# Mutating a minibinder against an Imm33 domain protein

The target is an Imm33 immunity domain-containing protein from Actinomycetes.

Target sequence: MDYPICIENAGTCLVTSSVLGREARVQFMVREPSAAPGDTGWRFMSQIDTDETLQDPSAWHVVDYNLACALEPALIGIWSFEVGSDLQLVDVDGRPQIWDTPSGQEISYETSICRPRRPPESSRDSPDRCQIGSSTSSASG

Starting minibinder: QKLNRKQMASMATMYALLEEYVDSKDEEEKREIMSYVMKAAKRFLKEFGIDPSEKLEKLLKELEEERRQ

Folding the sequences together gives this model.
């Protein structure tokens, strides 16, 4: 699947099947310490994911962060948030807002406008010992 | 039971790493992935309220020794 590169060398993240398949919008955004080189630590879940579906290993997919941004543009603005972030995406009057789950308060983030650019000329096939942290999608460019 | 989203995230990480470990056919790659599995397992247990103490340290030591062989 082709997608724009909004953040160069952004790394990878985990998304659920409902997010990847565009069945529902991202609602929960959690950043863990990186599990492997290249892994951002970001994990994205939707409002329709239940405790039961999330416990199914097949419900989780490693994707390039830029693919996640194509599924949900609000993720562009949180890429650099610190490890340990526990956030929710709330739609208020047609605007996405980011809320800190522990405090229940809205937090500011930059609303980035992604304008597709040519992928970097180095089409890296990172030597993938582990897909977590490896971008396996080649952006043609 | 109800799991919070941080617990779910740590579980997802374990699922993905273990799947990579099982799917890998290169011994060096498997050893590298196992080191990631060990670190993620400690975080996973902590997220579920389990102190990474004697049992975890013993398991991690055994896995590390197998990786070096």

All structures and binding effects here are computed, not measured.

## Helix 1 and its neighbors

The first mutant combines R5L, S10M, T13S and I33V. Binder Arg5 lies against target Phe28 and Met45 and forms a salt bridge with Asp51. Ser10 hydrogen-bonds to target Glu32, Thr13 to target Glu32 and Arg43, and Ile33 grazes Cys130.

The predicted bond with the target is far weaker than in the starting design, which remains the incumbent. No reliable pose emerges, possibly because several polar anchors change at once.

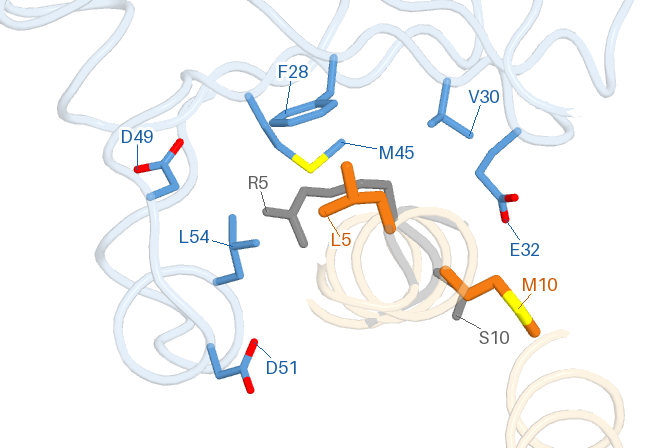
R5L and S10M near target Phe28, Glu32, Met45 and Asp51, with old side chains gray, new ones orange and target residues blue. Only one of the repeated predictions is pictured each time, with dashes for its possible hydrogen bonds; the text follows the consensus of the predictions, so the two can differ.

Next come Y15S and E29L. Binder Tyr15 touches target Gln55, Pro57 and Trp60 and hydrogen-bonds to the Gln55 backbone, while Glu29 meets target Arg129.

Predicted affinity sinks far below the incumbent's, and the binder's placement is uncertain. Serine is probably too small to replace the ring, though E29L may contribute.

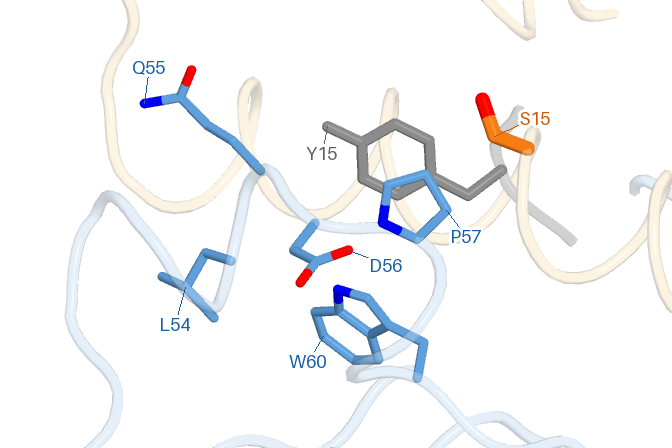
Y15S beside target Gln55, Pro57 and Trp60.

A9D, S10T, M11E and Y36W alter Ala9, nestled against target Val30, Glu32 and Arg43; Ser10, bonded to target Glu32; Met11, beside Gln55; and Tyr36, against Ala36, Pro37 and Cys130.

The model estimates greatly diminished binding and finds no dependable pose. Burying aspartate near the target's acidic Glu32 is one plausible cost.

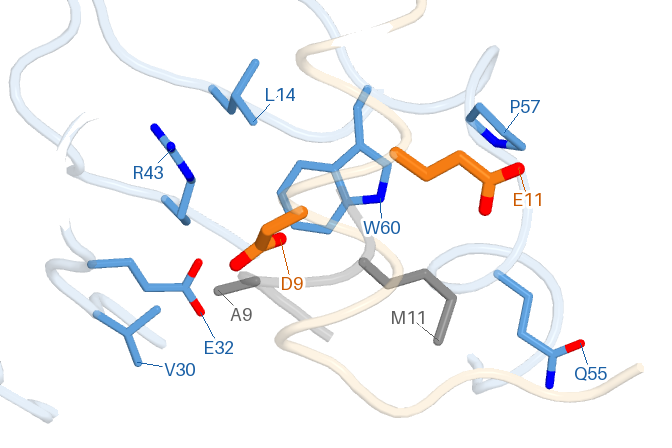
A9D and M11E among target Val30, Glu32, Arg43 and Gln55.

## Around the target's Pro37 and Ile132

E20K and Y36H change binder Glu20, which touches target Cys130 and bonds to the Gln131 backbone, and Tyr36, which covers target Ala36 and Pro37.

The target is expected to find this a much looser partner. Lys20 moves to target Ala36, His36 makes no lasting contact, and Thr13 loses its bond to target Glu32. The pair seems to unsettle the wider interface.

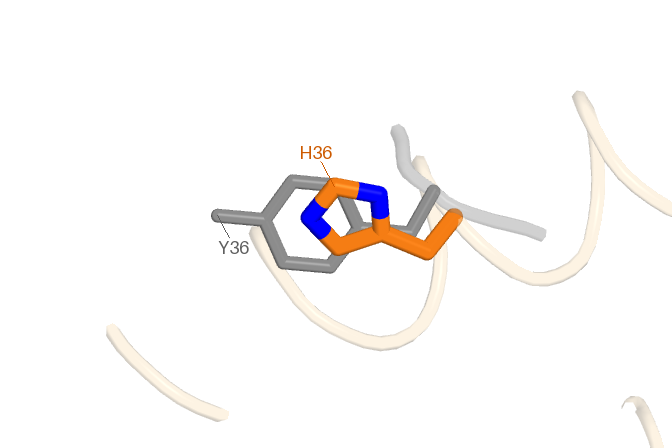
Y36H, with the old binder laid onto the new pose and no target residue close enough to draw.

Y15F, L17N, Y36D and R43L affect the binder's contacts with target Gln55, Pro57 and Trp60 (Tyr15), Ile132 (Leu17), Ala36 and Pro37 (Tyr36), and Pro33 (Arg43).

The modelled bond is far weaker than the incumbent's. Phe15 keeps the ring contacts without the hydrogen bond, Asn17 trades Ile132 for Ala35, and Asp36 and Leu43 disengage. Thr13 again lets go of target Glu32. Lost nonpolar coverage probably contributes.

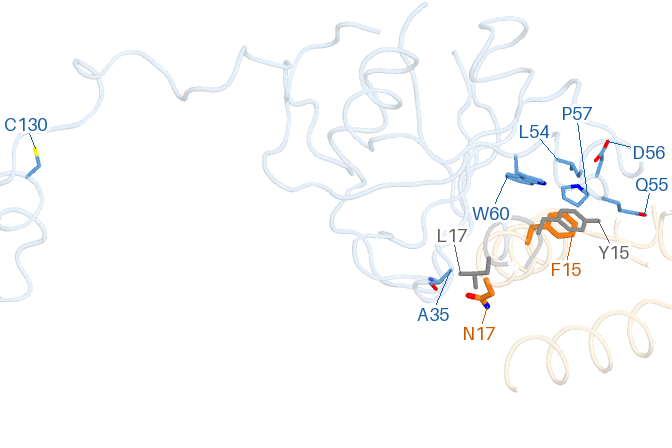
Y15F and L17N near target Ala35, Gln55, Pro57 and Trp60.

## The Asp51 edge and the scaffold behind it

M8Y arrives with D26S, K39N and L59Y. Binder Met8 rests on target Asp51 and Leu54, while the other three lack persistent target contacts.

Predicted affinity rises above the incumbent's, so all four mutations carry forward. Tyr8 hydrogen-bonds to Asp51 and reaches Gln55, and binder Gln1 and Lys2 also engage Asp51. The other mutated residues stay clear of the target in this pose. Tyr8 is the visible candidate, but its effect is not isolated.

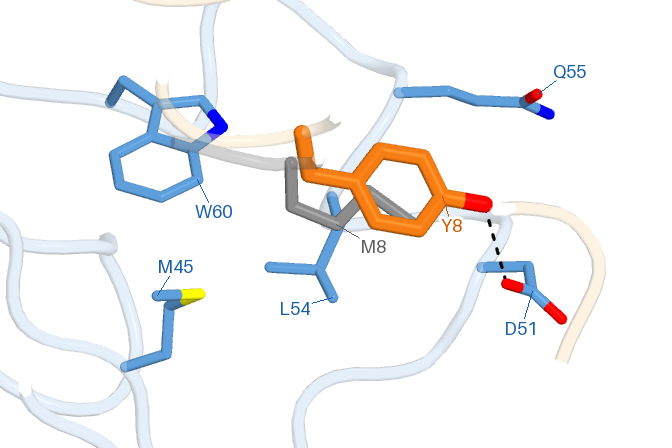
M8Y beside target Asp51, Leu54 and Gln55.

E27P and L45K replace two binder residues in helix 2, neither in regular contact with the target.

The model estimates a large boost in binding, making this the new incumbent. The new residues also stay off the target, so their own contacts cannot explain the gain. Elsewhere, Lys2 forms a salt bridge with target Asp51, Ala9 meets Trp60, and Ser10 bonds to target Glu32. Proline often suits the start of a helix and may steady the fold.

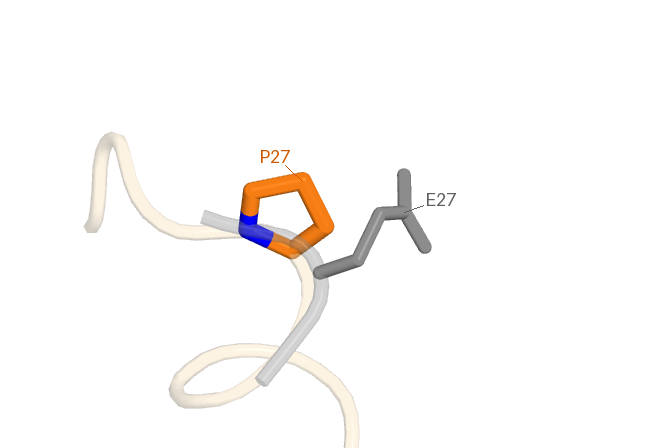
E27P, with no target residue close enough to draw.

Y8N and E32I change binder Tyr8, now lying against target Asp51, Leu54 and Gln55 without its hydrogen bond, and binder Glu32, now away from the target.

The target should find this an essentially unchanged partner, by prediction, and the incumbent stays. Asn8 keeps Leu54 and Gln55, Arg5 picks up Leu54, and Ile32 stays clear. Position 8 apparently needs no ring.

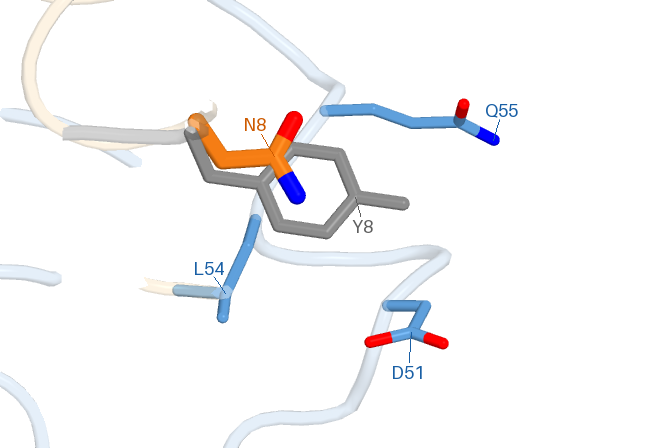
Y8N beside target Asp51, Leu54 and Gln55.

K2R and Y36R put arginine in place of Lys2, the partner of target Asp51, and Tyr36, which covers target Ala36 and Pro37.

The predicted bond is about as strong as the incumbent's, and neither mutation is kept. Both sets of contacts survive, probably because arginine supplies positive charge at one site and a long, flat-ended side chain at the other.

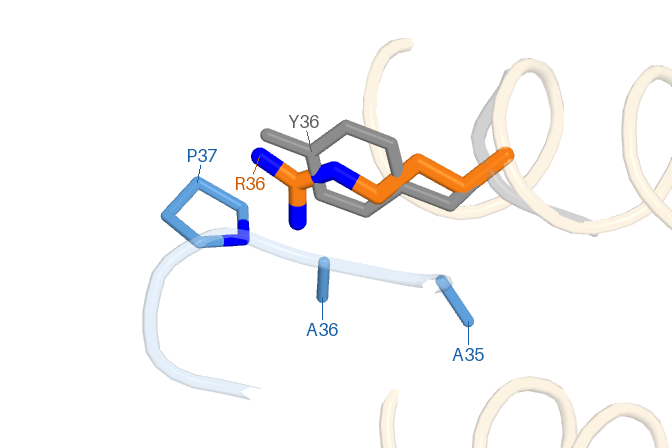
Y36R beside target Ala35, Ala36 and Pro37.

## Along the face of helix 1

T13Q and L17Y enlarge binder Thr13, bonded to target Glu32 and Arg43, and Leu17, which touches Ile132.

Computed affinity falls far below the incumbent's. Gln13 bonds instead to the target's Pro33 backbone, and Tyr17 bonds to Ser34 and touches Ala36. Binder Ala9, Ser10 and Ala16 lose their holds on target Trp60, Glu32 and Ile132, respectively. The new hydrogen bonds seem a poor trade for the original close fit.

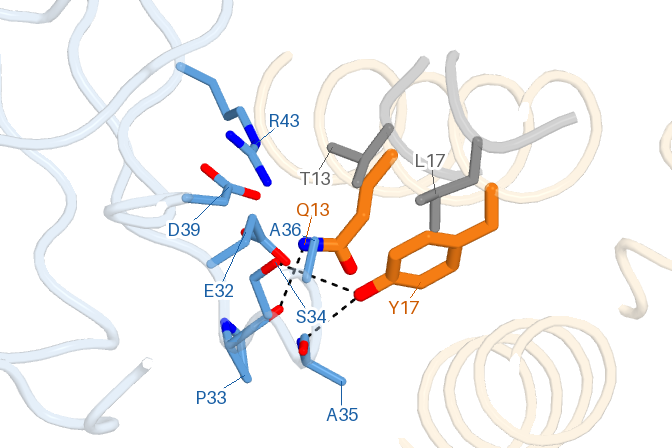
T13Q and L17Y near target Glu32, Pro33, Ser34, Ala36 and Arg43.

L17M and Y36W swap the side chains facing target Ile132 and the Ala36–Pro37 patch, respectively.

The model estimates little change in binding, so the incumbent holds. Met17 keeps Ile132 and adds Ala35, though Ala16 loses Ile132. Trp36 covers the same patch as tyrosine, suggesting that it was not the main problem in the earlier A9D mutant.

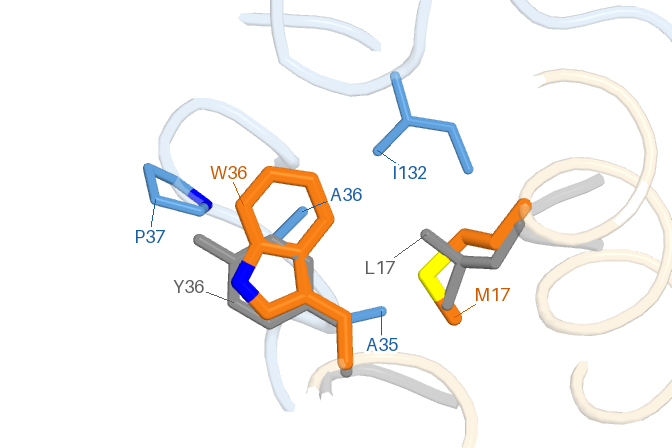
Y36W and L17M near target Ala35, Ala36, Pro37 and Ile132.

Y8N returns with E20H. Tyr8 lies along target Asp51, Leu54 and Gln55, while Glu20 touches Gln131 and now bonds to the Ile132 backbone.

The target is expected to find this an equivalent partner, and it is not adopted. Asn8 behaves as before, and His20 retains Gln131 without the hydrogen bond, which therefore looks dispensable.

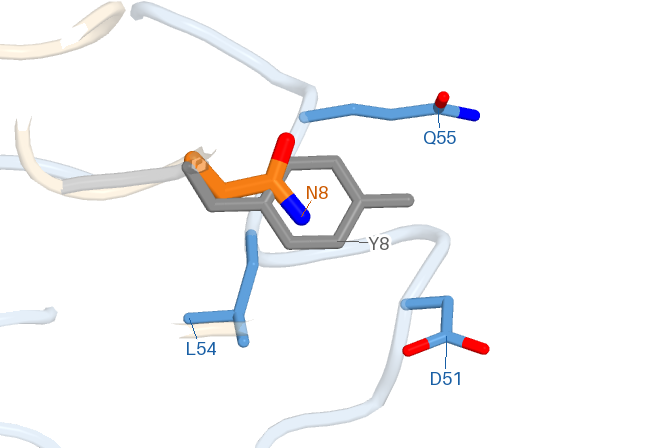
Y8N next to target Asp51, Leu54 and Gln55.

K2L, L3I, A12V and T13L alter the binder's salt bridge to target Asp51 (Lys2), a glancing contact there (Leu3), the fit against Trp60 (Ala12), and the bonds to target Glu32 and Arg43 (Thr13).

The predicted bond is far weaker than the incumbent's, with no trustworthy pose. Lost polar partners and crowding beside Trp60 are both plausible causes.

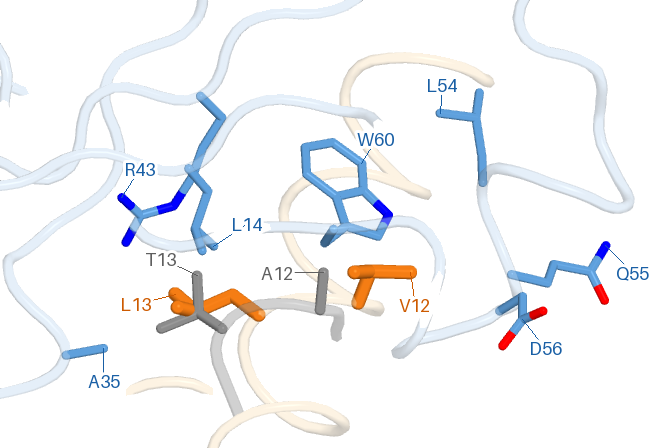
T13L and A12V near target Leu14, Ala35, Arg43 and Trp60.

Y8M and Y36W restore methionine against target Asp51, Leu54 and Gln55 and enlarge the ring over target Ala36 and Pro37.

Predicted affinity stays level with the incumbent's, so neither is kept. Both residues preserve their predecessors' contacts. This casts doubt on Tyr8 as the source of the earlier gain, although the background has since changed.

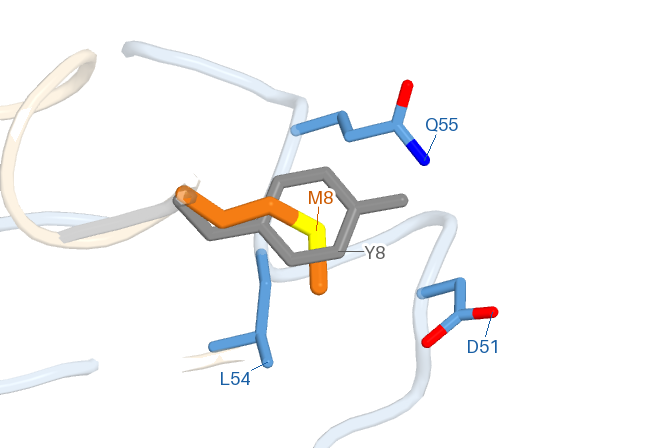
Y8M beside target Asp51, Leu54 and Gln55.

A9V, A12N, E32R and Y36L change binder Ala9, against target Arg43 and Trp60; Ala12, also against Trp60; the noncontacting binder Glu32; and Tyr36, over target Ala36 and Pro37.

The model estimates diminished binding. Val9 adds target Val30 and Met45, Asn12 bonds to the Leu54 backbone, and Arg32 brushes Pro37. However, Leu36 loses Pro37, and Thr13 sits less snugly against target Arg43. Extra bulk may be nudging helix 1 outward.

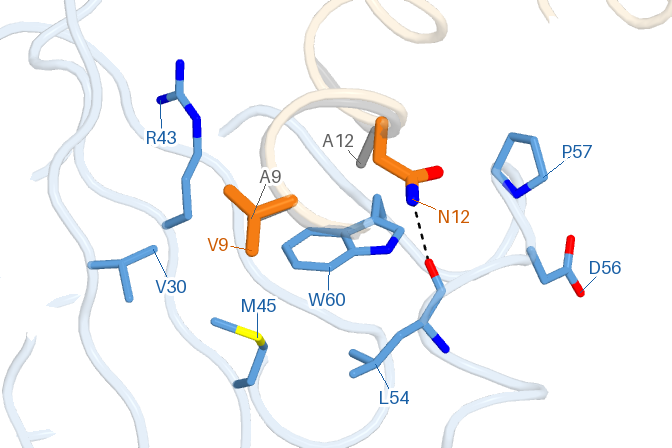
A9V and A12N among target Val30, Arg43, Met45, Leu54 and Trp60.

L17M and E20D modify the binder's Leu17, touching target Ile132, and Glu20, touching Gln131 and bonded to the Ile132 backbone.

The target is predicted to find this much the same partner, leaving the incumbent in place. Met17 again spans Ala35 and Ile132, while Asp20 touches Ile132 without the hydrogen bond. This edge seems forgiving of modest substitutions.

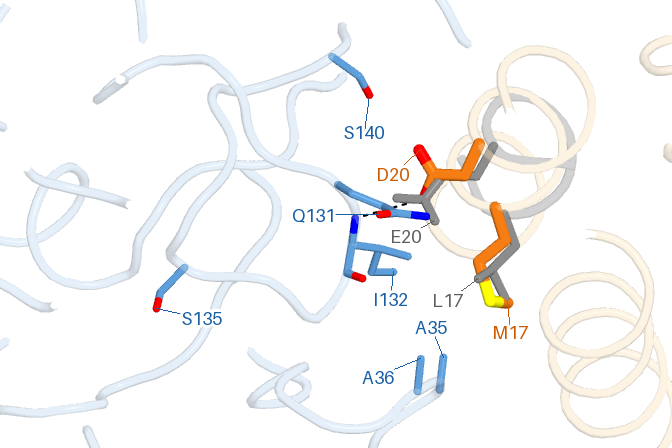
E20D and L17M near target Ala35, Gln131 and Ile132.

## Contacts from all three helices

R5K, L17M, R43A and Y59M change binder residues touching target Phe28 and Met45 (Arg5), Ile132 (Leu17), Pro33 (Arg43) and Pro57 (Tyr59, which has come into contact since its introduction).

The modelled bond is far weaker than the incumbent's, and the pose shifts. Lys5 and Met59 keep their partners, but Ala43 disengages, Met17 leaves Ile132, and the Lys2 salt bridge breaks. Since L17M was tolerated before, suspicion falls on the other three mutations.

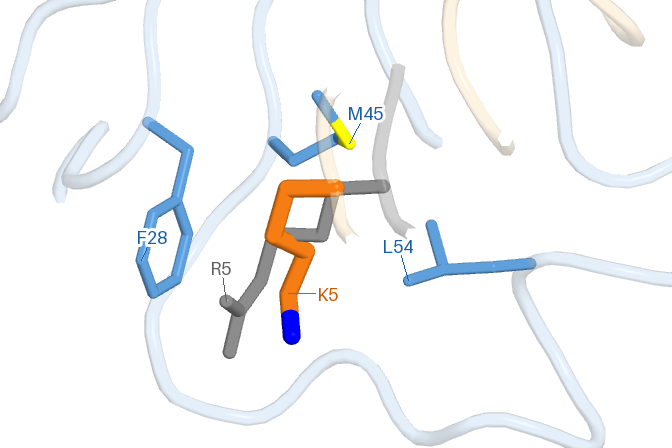
R5K beside target Phe28, Met45 and Leu54.

## What this target wants

The best design carries M8Y, D26S, E27P, K39N, L45K and L59Y. It has a confidently modelled interface and is predicted to bind far better than the start.

Final sequence: QKLNRKQYASMATMYALLEEYVDSKSPEEKREIMSYVMNAAKRFKKEFGIDPSEKLEKYLKELEEERRQ

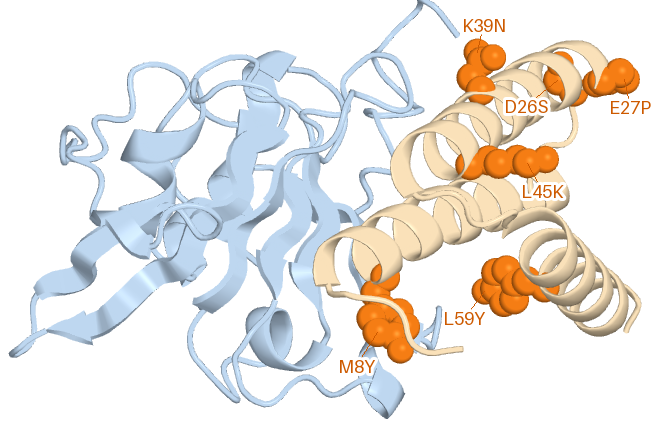
The final complex, with the target pale blue, the binder pale orange and side chains that differ from the start as orange spheres.

The predictions favor a close-fitting helix 1, with small Ala9 and Ala12 against target Trp60, and short hydroxyl-bearing Ser10 and Thr13 bonding to target Glu32. Thr13 also holds target Arg43. Every mutant changing position 9, 12 or 13 fares worse, though always with other mutations present.

Around that center, they favor positive charge at binder position 2 for target Asp51, Arg5 against Phe28 and Met45, Tyr15 against Pro57, and leucine or methionine at 17 for Ile132. On helix 2, they favor tyrosine, tryptophan or arginine at 36 over Pro37, and binder Arg43 beside target Pro33. Positions 8 and 20 are more flexible, and Pro27 with Lys45 is worth keeping despite lying outside the interface.

The predictions argue against bulk or charge at the center of helix 1, smaller side chains at 36 or 43, and, more tentatively, lysine at 20.